Scientist: The target is the bacterial iron-sulfur cluster assembly protein CyaY: MNPSEFDSLADAMMERIARAVEESGADCDCEPKDAGVLELEFADGSRIVVNRHSAAREIWVAARSGGYHFRWNGSGWVDTRGGGELLAALSKLVSEQSNRAVVLR

The starting nanobody, numbered sequentially along its chain, is: QVQLVETGGGLVQAGGSLRLSCAASGNTSSIFRMGWYRQAPGKQRELVAAITRGGRTKYADSVQGRFTISRDNAKNAVYLQMNSLTPEDTAVYFCNAKKYVTRGRFGYVDYWGQGTQVTVSS

Co-folded model of the target and the binder:
Amino acid sequence: MNPSEFDSLADAMMERIARAVEESGADCDCEPKDAGVLELEFADGSRIVVNRHSAAREIWVAARSGGYHFRWNGSGWVDTRGGGELLAALSKLVSEQSNRAVVLR
Amino acid sequence: QVQLVETGGGLVQAGGSLRLSCAASGNTSSIFRMGWYRQAPGKQRELVAAITRGGRTKYADSVQGRFTISRDNAKNAVYLQMNSLTPEDTAVYFCNAKKYVTRGRFGYVDYWGQGTQVTVSS
Repeated sequence: MNPSEFDSLADAMMERIARAVEESGADCDCEPKDAGVLELEFADGSRIVVNRHSAAREIWVAARSGGYHFRWNGSGWVDTRGGGELLAALSKLVSEQSNRAVVLR
Repeated sequence: QVQLVETGGGLVQAGGSLRLSCAASGNTSSIFRMGWYRQAPGKQRELVAAITRGGRTKYADSVQGRFTISRDNAKNAVYLQMNSLTPEDTAVYFCNAKKYVTRGRFGYVDYWGQGTQVTVSS
């Protein structure tokens, strides 16, 4: 995957994540911090940080439970350690840190 | 390509109330946060209150408990109810909207209204 393809796919996914979080009604503040960085801050002060890692061609998610890495496989962003699709994983992480069921679409 | 129009400013005596309104028009999809900032002469522009599309709010310490921000998502409008006003609240109040953008790298852009003067006399 060349840099231009990665940038386009990653930016589209970052925008989709931001919109999904806002539309879900999750009890967190969702804000871009820098180009390629999205921060969710929860009521308890905990955070989830979603960022692009251009050198690795990955999207990285730092949550209270740990770090997660996702790579484009031709049809979706999937966990590099076999954990599944990004929005499904992020739904679980947001649900855990907000203490309520949240589905990100 | 987002336009913000503020209304509701004016002159009021200390202890009084005002309600500011701001309507967003144009390409308003992807606006994720709206709010109010203010700038008094000789001071930097400061956040007063903000509200997300989902209704989560944040307030400056100096206005907590006196000001209430609310949003009408169907109208893309935001309101600021200002109670117990003091001369220190005198400023130009600006409506702000933050919109996700993907030009270059993912980020956001700010849109600003022209501002409305609030003057609180003693």

All structures and binding effects here are computed predictions, with none measured in a laboratory.

The first candidate pairs Y100→I with R105→Y in the binder's CDR3. Y100 rests against target A18 and P32, while R105 touches target A35 and lies near the like-charged R52. What happens?

Colleague: It scores far below the start. The binder can no longer be placed reliably, so neither the new contacts nor each edit's share of the loss can be read.

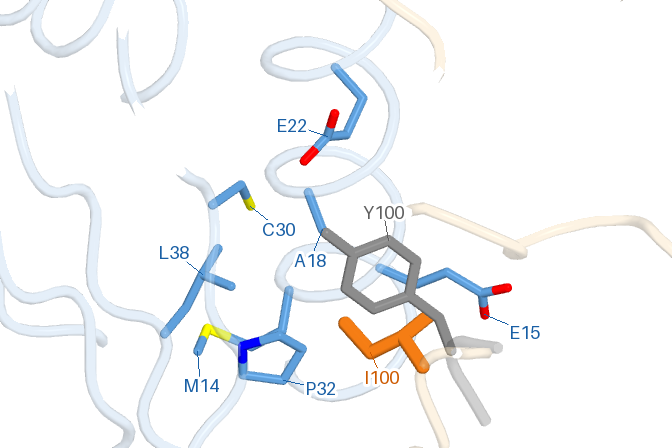
Y100→I near target A18, P32 and L38, with the old side chain gray, the new one orange and target residues blue. Each close-up shows one of several predicted models, with close polar atoms joined by dashes; the description keeps to bonds found in a majority of the models.

Scientist: What about D110→N in CDR3, where the aspartate has no lasting target contact?

Colleague: It is predicted to be harmless, with no real gain, so the start remains the running best. Asparagine also stays clear of the target, which probably explains why removing this charge matters little.

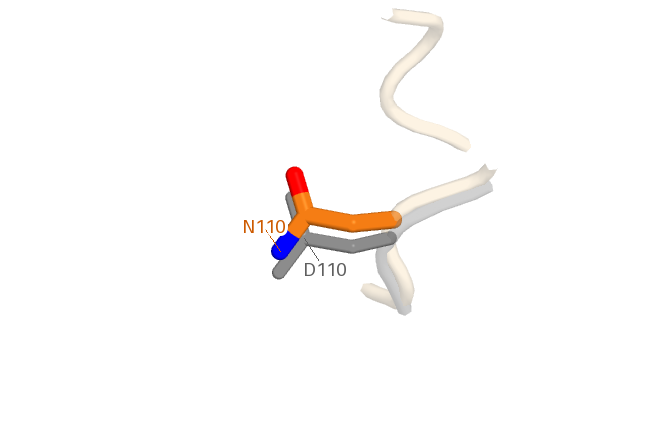
D110→N, with no target residue near enough to draw.

Scientist: In CDR2, G54 only grazes target E22. How does G54→S fare?

Colleague: It is predicted to bind more tightly and becomes the running best. Serine hydrogen-bonds to target D29 through both backbone and side chain, and binder T52 gains a bond to D29 too. A small hydroxyl group seems well suited to anchoring the loop at this acidic strand residue.

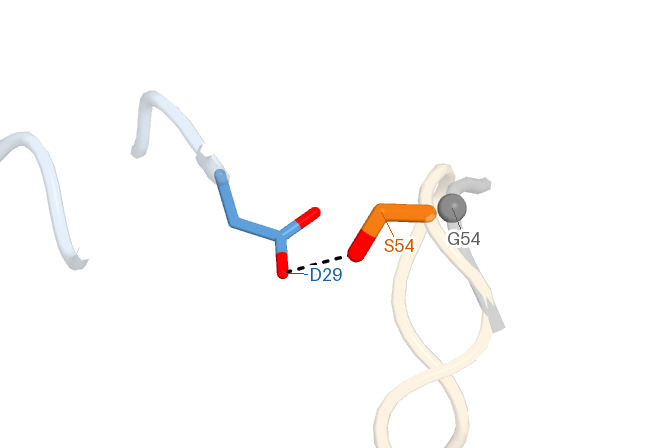
G54→S beside target D29, with the old binder laid onto the new pose.

Scientist: And S54→A, at the serine now bonded to target D29?

Colleague: That scores below the running best. Alanine makes no lasting contact, and binder R53 loses its salt bridge to target E22. Since alanine is serine without the hydroxyl, that group is the likely source of the benefit.

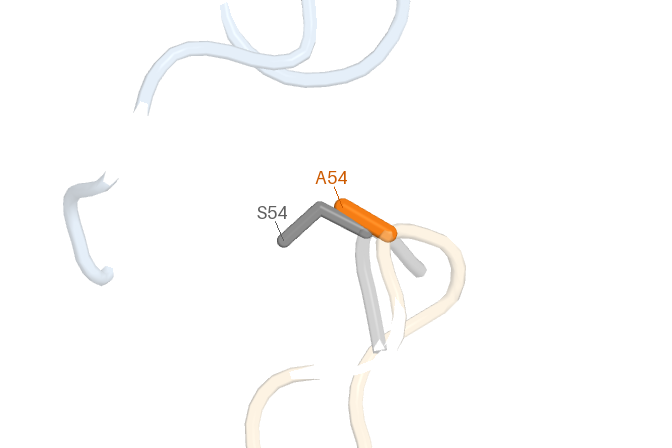
S54→A, with the old binder laid onto the new pose and no target residue near enough to draw.

Scientist: Binder R53 lies against target E22 and forms that salt bridge. What does R53→G do?

Colleague: It is expected to reduce affinity sharply. Glycine hardly reaches E22, and the bond from binder T52 to target D29 disappears. Losing the charge pair probably hurts, and a more flexible loop may add to the cost.

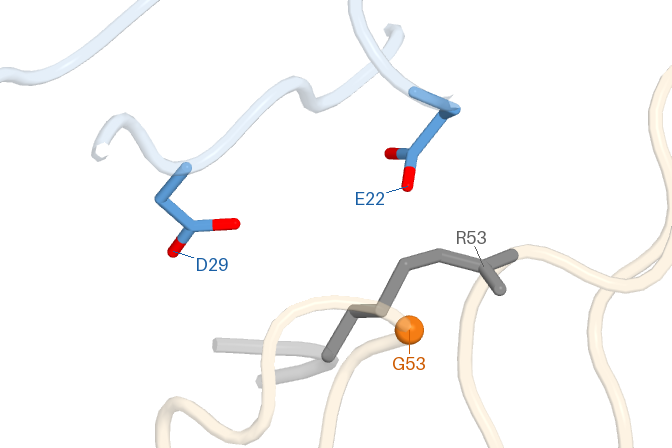
R53→G near target E22 and D29.

Scientist: In CDR1, F32 sits against target E31 and P32. How about F32→N?

Colleague: The candidate scores far below the running best, and its placement on the target becomes uncertain. Aromatic rings stack well against proline, and a small polar amide presumably cannot replace that surface.

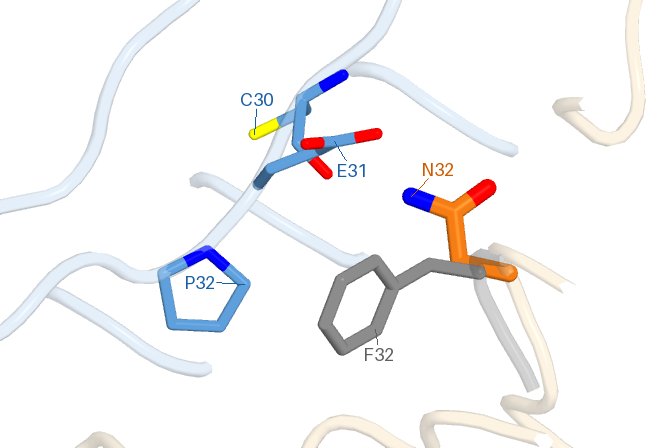
F32→N near target C30, E31 and P32, with the variant laid onto the earlier pose.

Scientist: Binder Y100 now touches target A18 and P32 and hydrogen-bonds to the backbone of C30. What comes of Y100→D?

Colleague: It is predicted to bind more weakly. Aspartate only brushes A18 and P32, and binder F106 loses some contact with the target helix. A carboxylate is probably a poor match for a nonpolar patch surrounded by acidic residues.

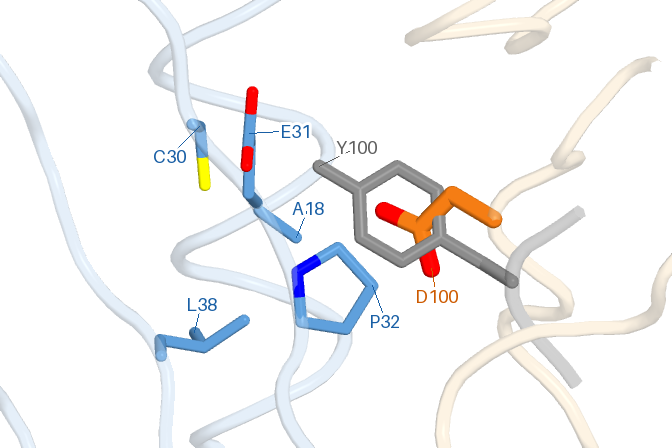
Y100→D among target A18, C30, E31, P32 and L38.

Scientist: Suppose S54→G comes with R105→G. Binder S54 bonds to target D29, while R105 now lies against target D11, still near R52.

Colleague: Together they are predicted to be very harmful. The binder shifts, G54 makes a backbone bond to target E22, and G105 keeps only faint contacts. Binder R33 also loses its salt bridge to target E31. Glycine at 54 already scores below serine, but the cost of G105 cannot be separated out here.

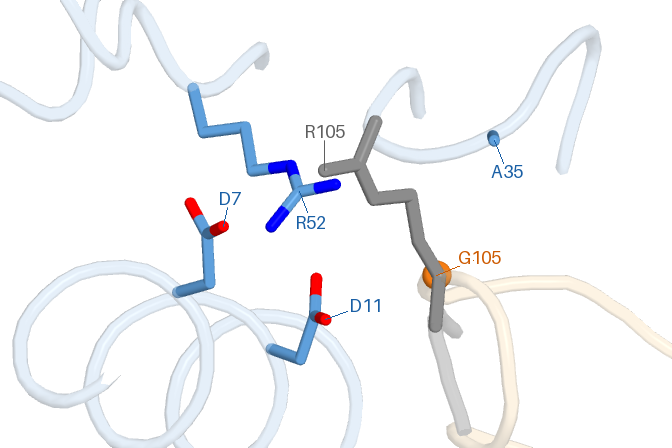
R105→G near target D7, D11, A35 and R52.

Scientist: What about Y100→F with V101→S? The tyrosine contacts target A18, P32 and the C30 backbone, and the valine has no regular partner.

Colleague: The pair scores above the running best and takes its place. F100 nestles among target A18, C30, E31, P32 and L38, while S101 stays off the target. A ring without the hydroxyl may fit this largely nonpolar patch better, though S101 could be helping through loop shape, so neither edit gets sole credit.

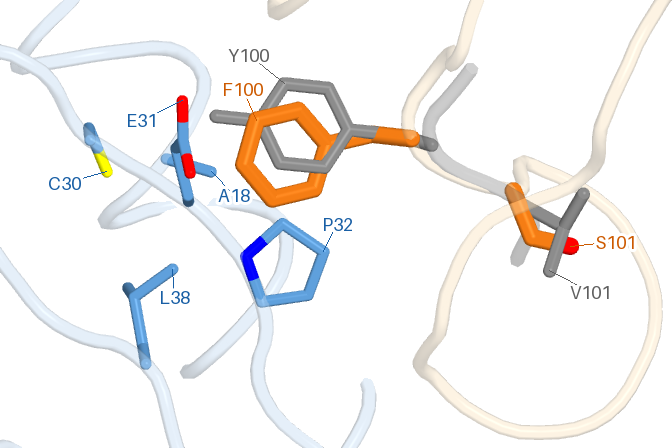
Y100→F and V101→S, with target A18, C30, E31, P32 and L38.

Scientist: With binder F100 touching those target residues, from A18 to L38, what does F100→T do?

Colleague: It scores about level with the running best, so F100 stays. Threonine keeps only target P32, but binder F106 picks up target G36, and binder Y108 gains target K33 and a hydrogen bond to D34. Those gains may offset the loss, and a ring at 100 appears dispensable.

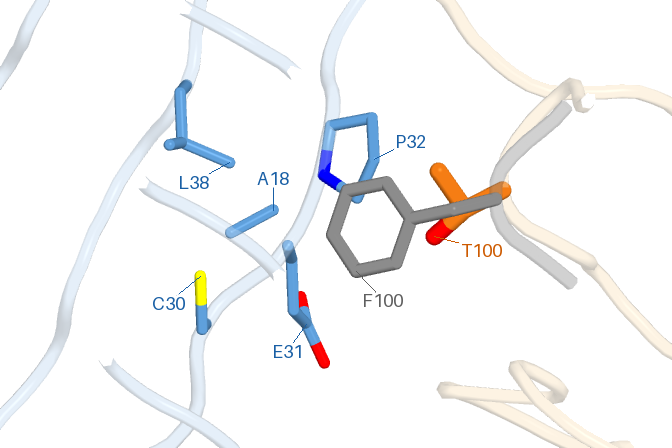
F100→T among target A18, C30, E31, P32 and L38.

Scientist: Take F32→W with F106→L. Binder F32 meets target E31 and P32, and F106 in CDR3 lies against target D11, M14, E15 and L38.

Colleague: This candidate is predicted to bind much more weakly. Tryptophan keeps E31 and P32, but the binder shifts and loses the R33 salt bridge. Leucine leaves the helix and merely skims target P32 through A35. It may fill the ring's site poorly, or the bulkier tryptophan may displace the binder.

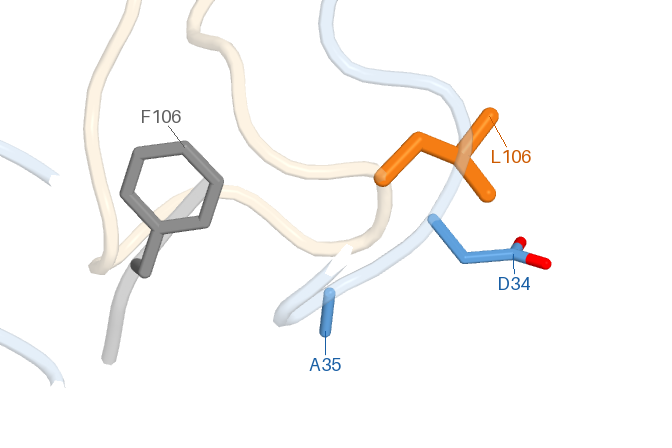
F106→L near target D34 and A35, with the old binder laid onto the new pose.

Scientist: In CDR1, S30 now hydrogen-bonds to target E22 through its backbone and side chain. How does S30→K do?

Colleague: It is expected to enhance affinity, and is carried forward as the running best. Lysine has no persistent contact, so local contacts don't explain the gain. Longer-range attraction to the acidic surface may contribute, as may contacts gained elsewhere: binder F106 with target G36, and binder Y108 with target K33 and D34.

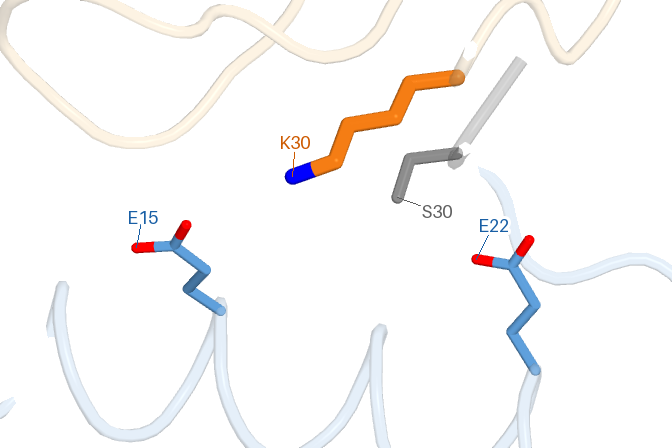
S30→K near target E15 and E22.

Scientist: And F32→V, where the binder's ring rests on target E31 and P32?

Colleague: That falls far below the running best. Valine loses both partners and only just reaches target E22, while binder K30 ends up near the like-charged target R19. Nonpolar character alone seems insufficient, perhaps because valine is too short.

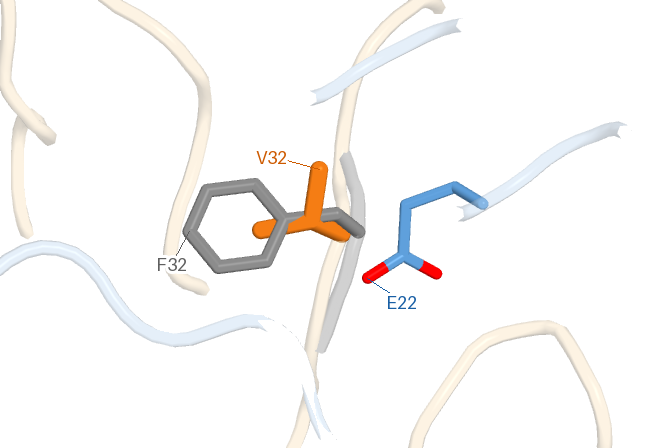
F32→V near target E22, with the old binder laid onto the new pose.

Scientist: What of R33→K with Y108→R? Binder R33 pairs with target E31, close to target K33. Binder Y108 lies against target P32 and K33 and bonds to D34.

Colleague: The combination is predicted to be harmful. The new lysine preserves the salt bridge to E31, whereas R108 retains only a slight touch on P32. The lost tyrosine contacts are a plausible cause, but neither edit is tested alone.

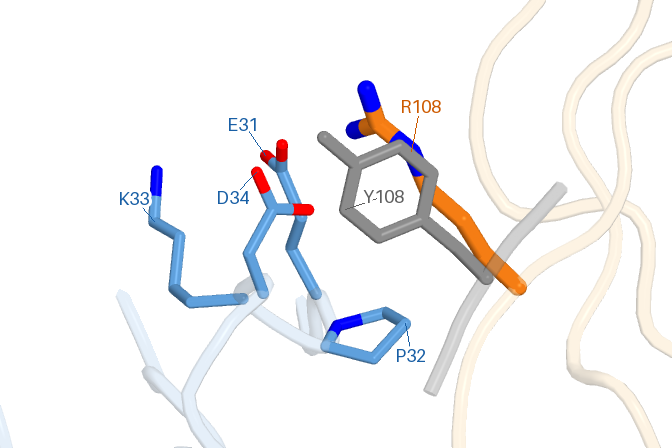
Y108→R beside target E31, P32, K33 and D34.

Scientist: Binder K30 has no fixed partner on the target. What happens with K30→T?

Colleague: It scores below the running best. Threonine touches target R19 and makes a backbone bond to E22, but binder R105 loses close contact with target D7 and D11. Serine and threonine both engage the helix yet trail lysine, suggesting that charge or CDR3 placement matters more than direct contact here.

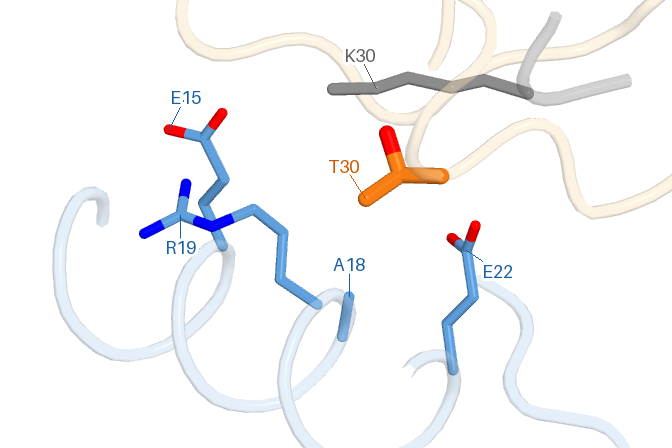
K30→T near target E15, A18, R19 and E22.

Scientist: How about F32→L, again replacing the ring against target E31 and P32?

Colleague: Binding is predicted to be far weaker. Leucine contacts target E22 instead, and binder T52 and S54 lose hydrogen bonds to target D29. Along with asparagine and valine, this suggests that the site needs a flat aromatic face, which may also keep CDR2 aligned.

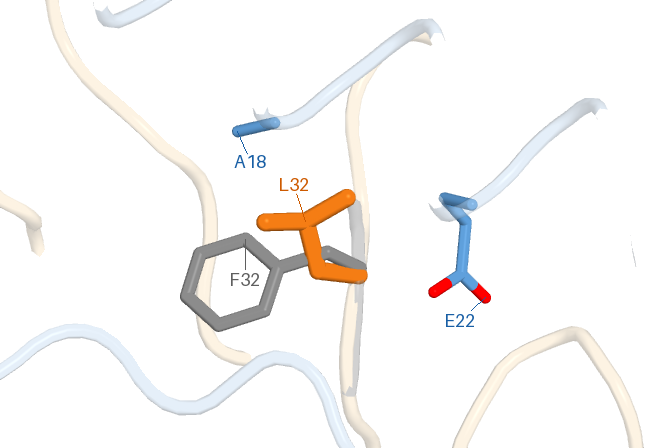
F32→L near target A18 and E22, with the old binder laid onto the new pose.

Scientist: Binder R105 now forms salt bridges with target D7 and D11, despite nearby target R52. What does R105→I do?

Colleague: It is expected to reduce affinity greatly. Isoleucine holds no contact, binder F106 loses its backbone bond to D11, and binder Y108 lets go of target K33 and D34. Arginine's reach and charge probably secure CDR3 to the helix, consistent with the poor scores of the pairs containing tyrosine or glycine here.

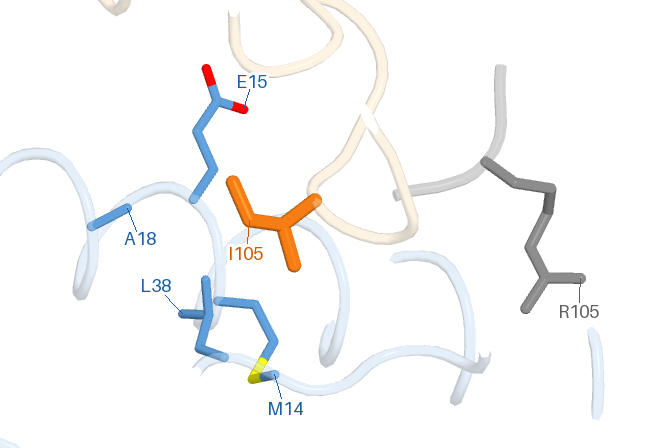
R105→I with target M14, E15, A18 and L38, the old binder laid onto the new pose.

Scientist: Which design is best overall?

Colleague: The one carrying S30→K, G54→S, Y100→F and V101→S. It scores far above the start, and its interface is predicted with confidence: QVQLVETGGGLVQAGGSLRLSCAASGNTSKIFRMGWYRQAPGKQRELVAAITRSGRTKYADSVQGRFTISRDNAKNAVYLQMNSLTPEDTAVYFCNAKKFSTRGRFGYVDYWGQGTQVTVSS

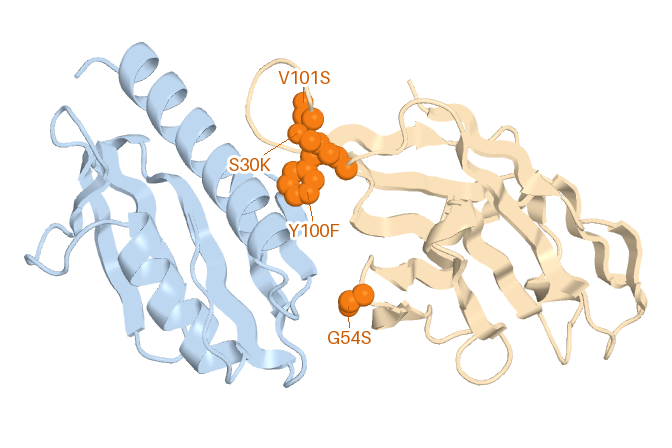
The final complex, with the target pale blue, the binder pale orange and side chains that differ from the start as orange spheres.

Scientist: So what does this target want from a binder?

Colleague: The predictions favor nonpolar contact around target P32, bordered by positive and hydrogen-bonding groups that meet the acidic residues. Binder F32 supplies the ring against target E31 and P32. Position 100 accepts phenylalanine or threonine. Binder F106, against target M14 and L38, and Y108, along target P32 to D34, look worth keeping, though each is only changed alongside another edit.

Around that center, the predictions favor binder R53 for target E22, R105 for target D7 and D11, and a positive residue at 33 for target E31. Target D29 suits the hydroxyl of binder S54, supported by T52 and R56, and lysine is preferred at binder position 30 even without a direct partner. They argue against nonaromatic residues at 32, aspartate at 100, glycine or alanine at 54, and giving up the arginine at 53 or 105.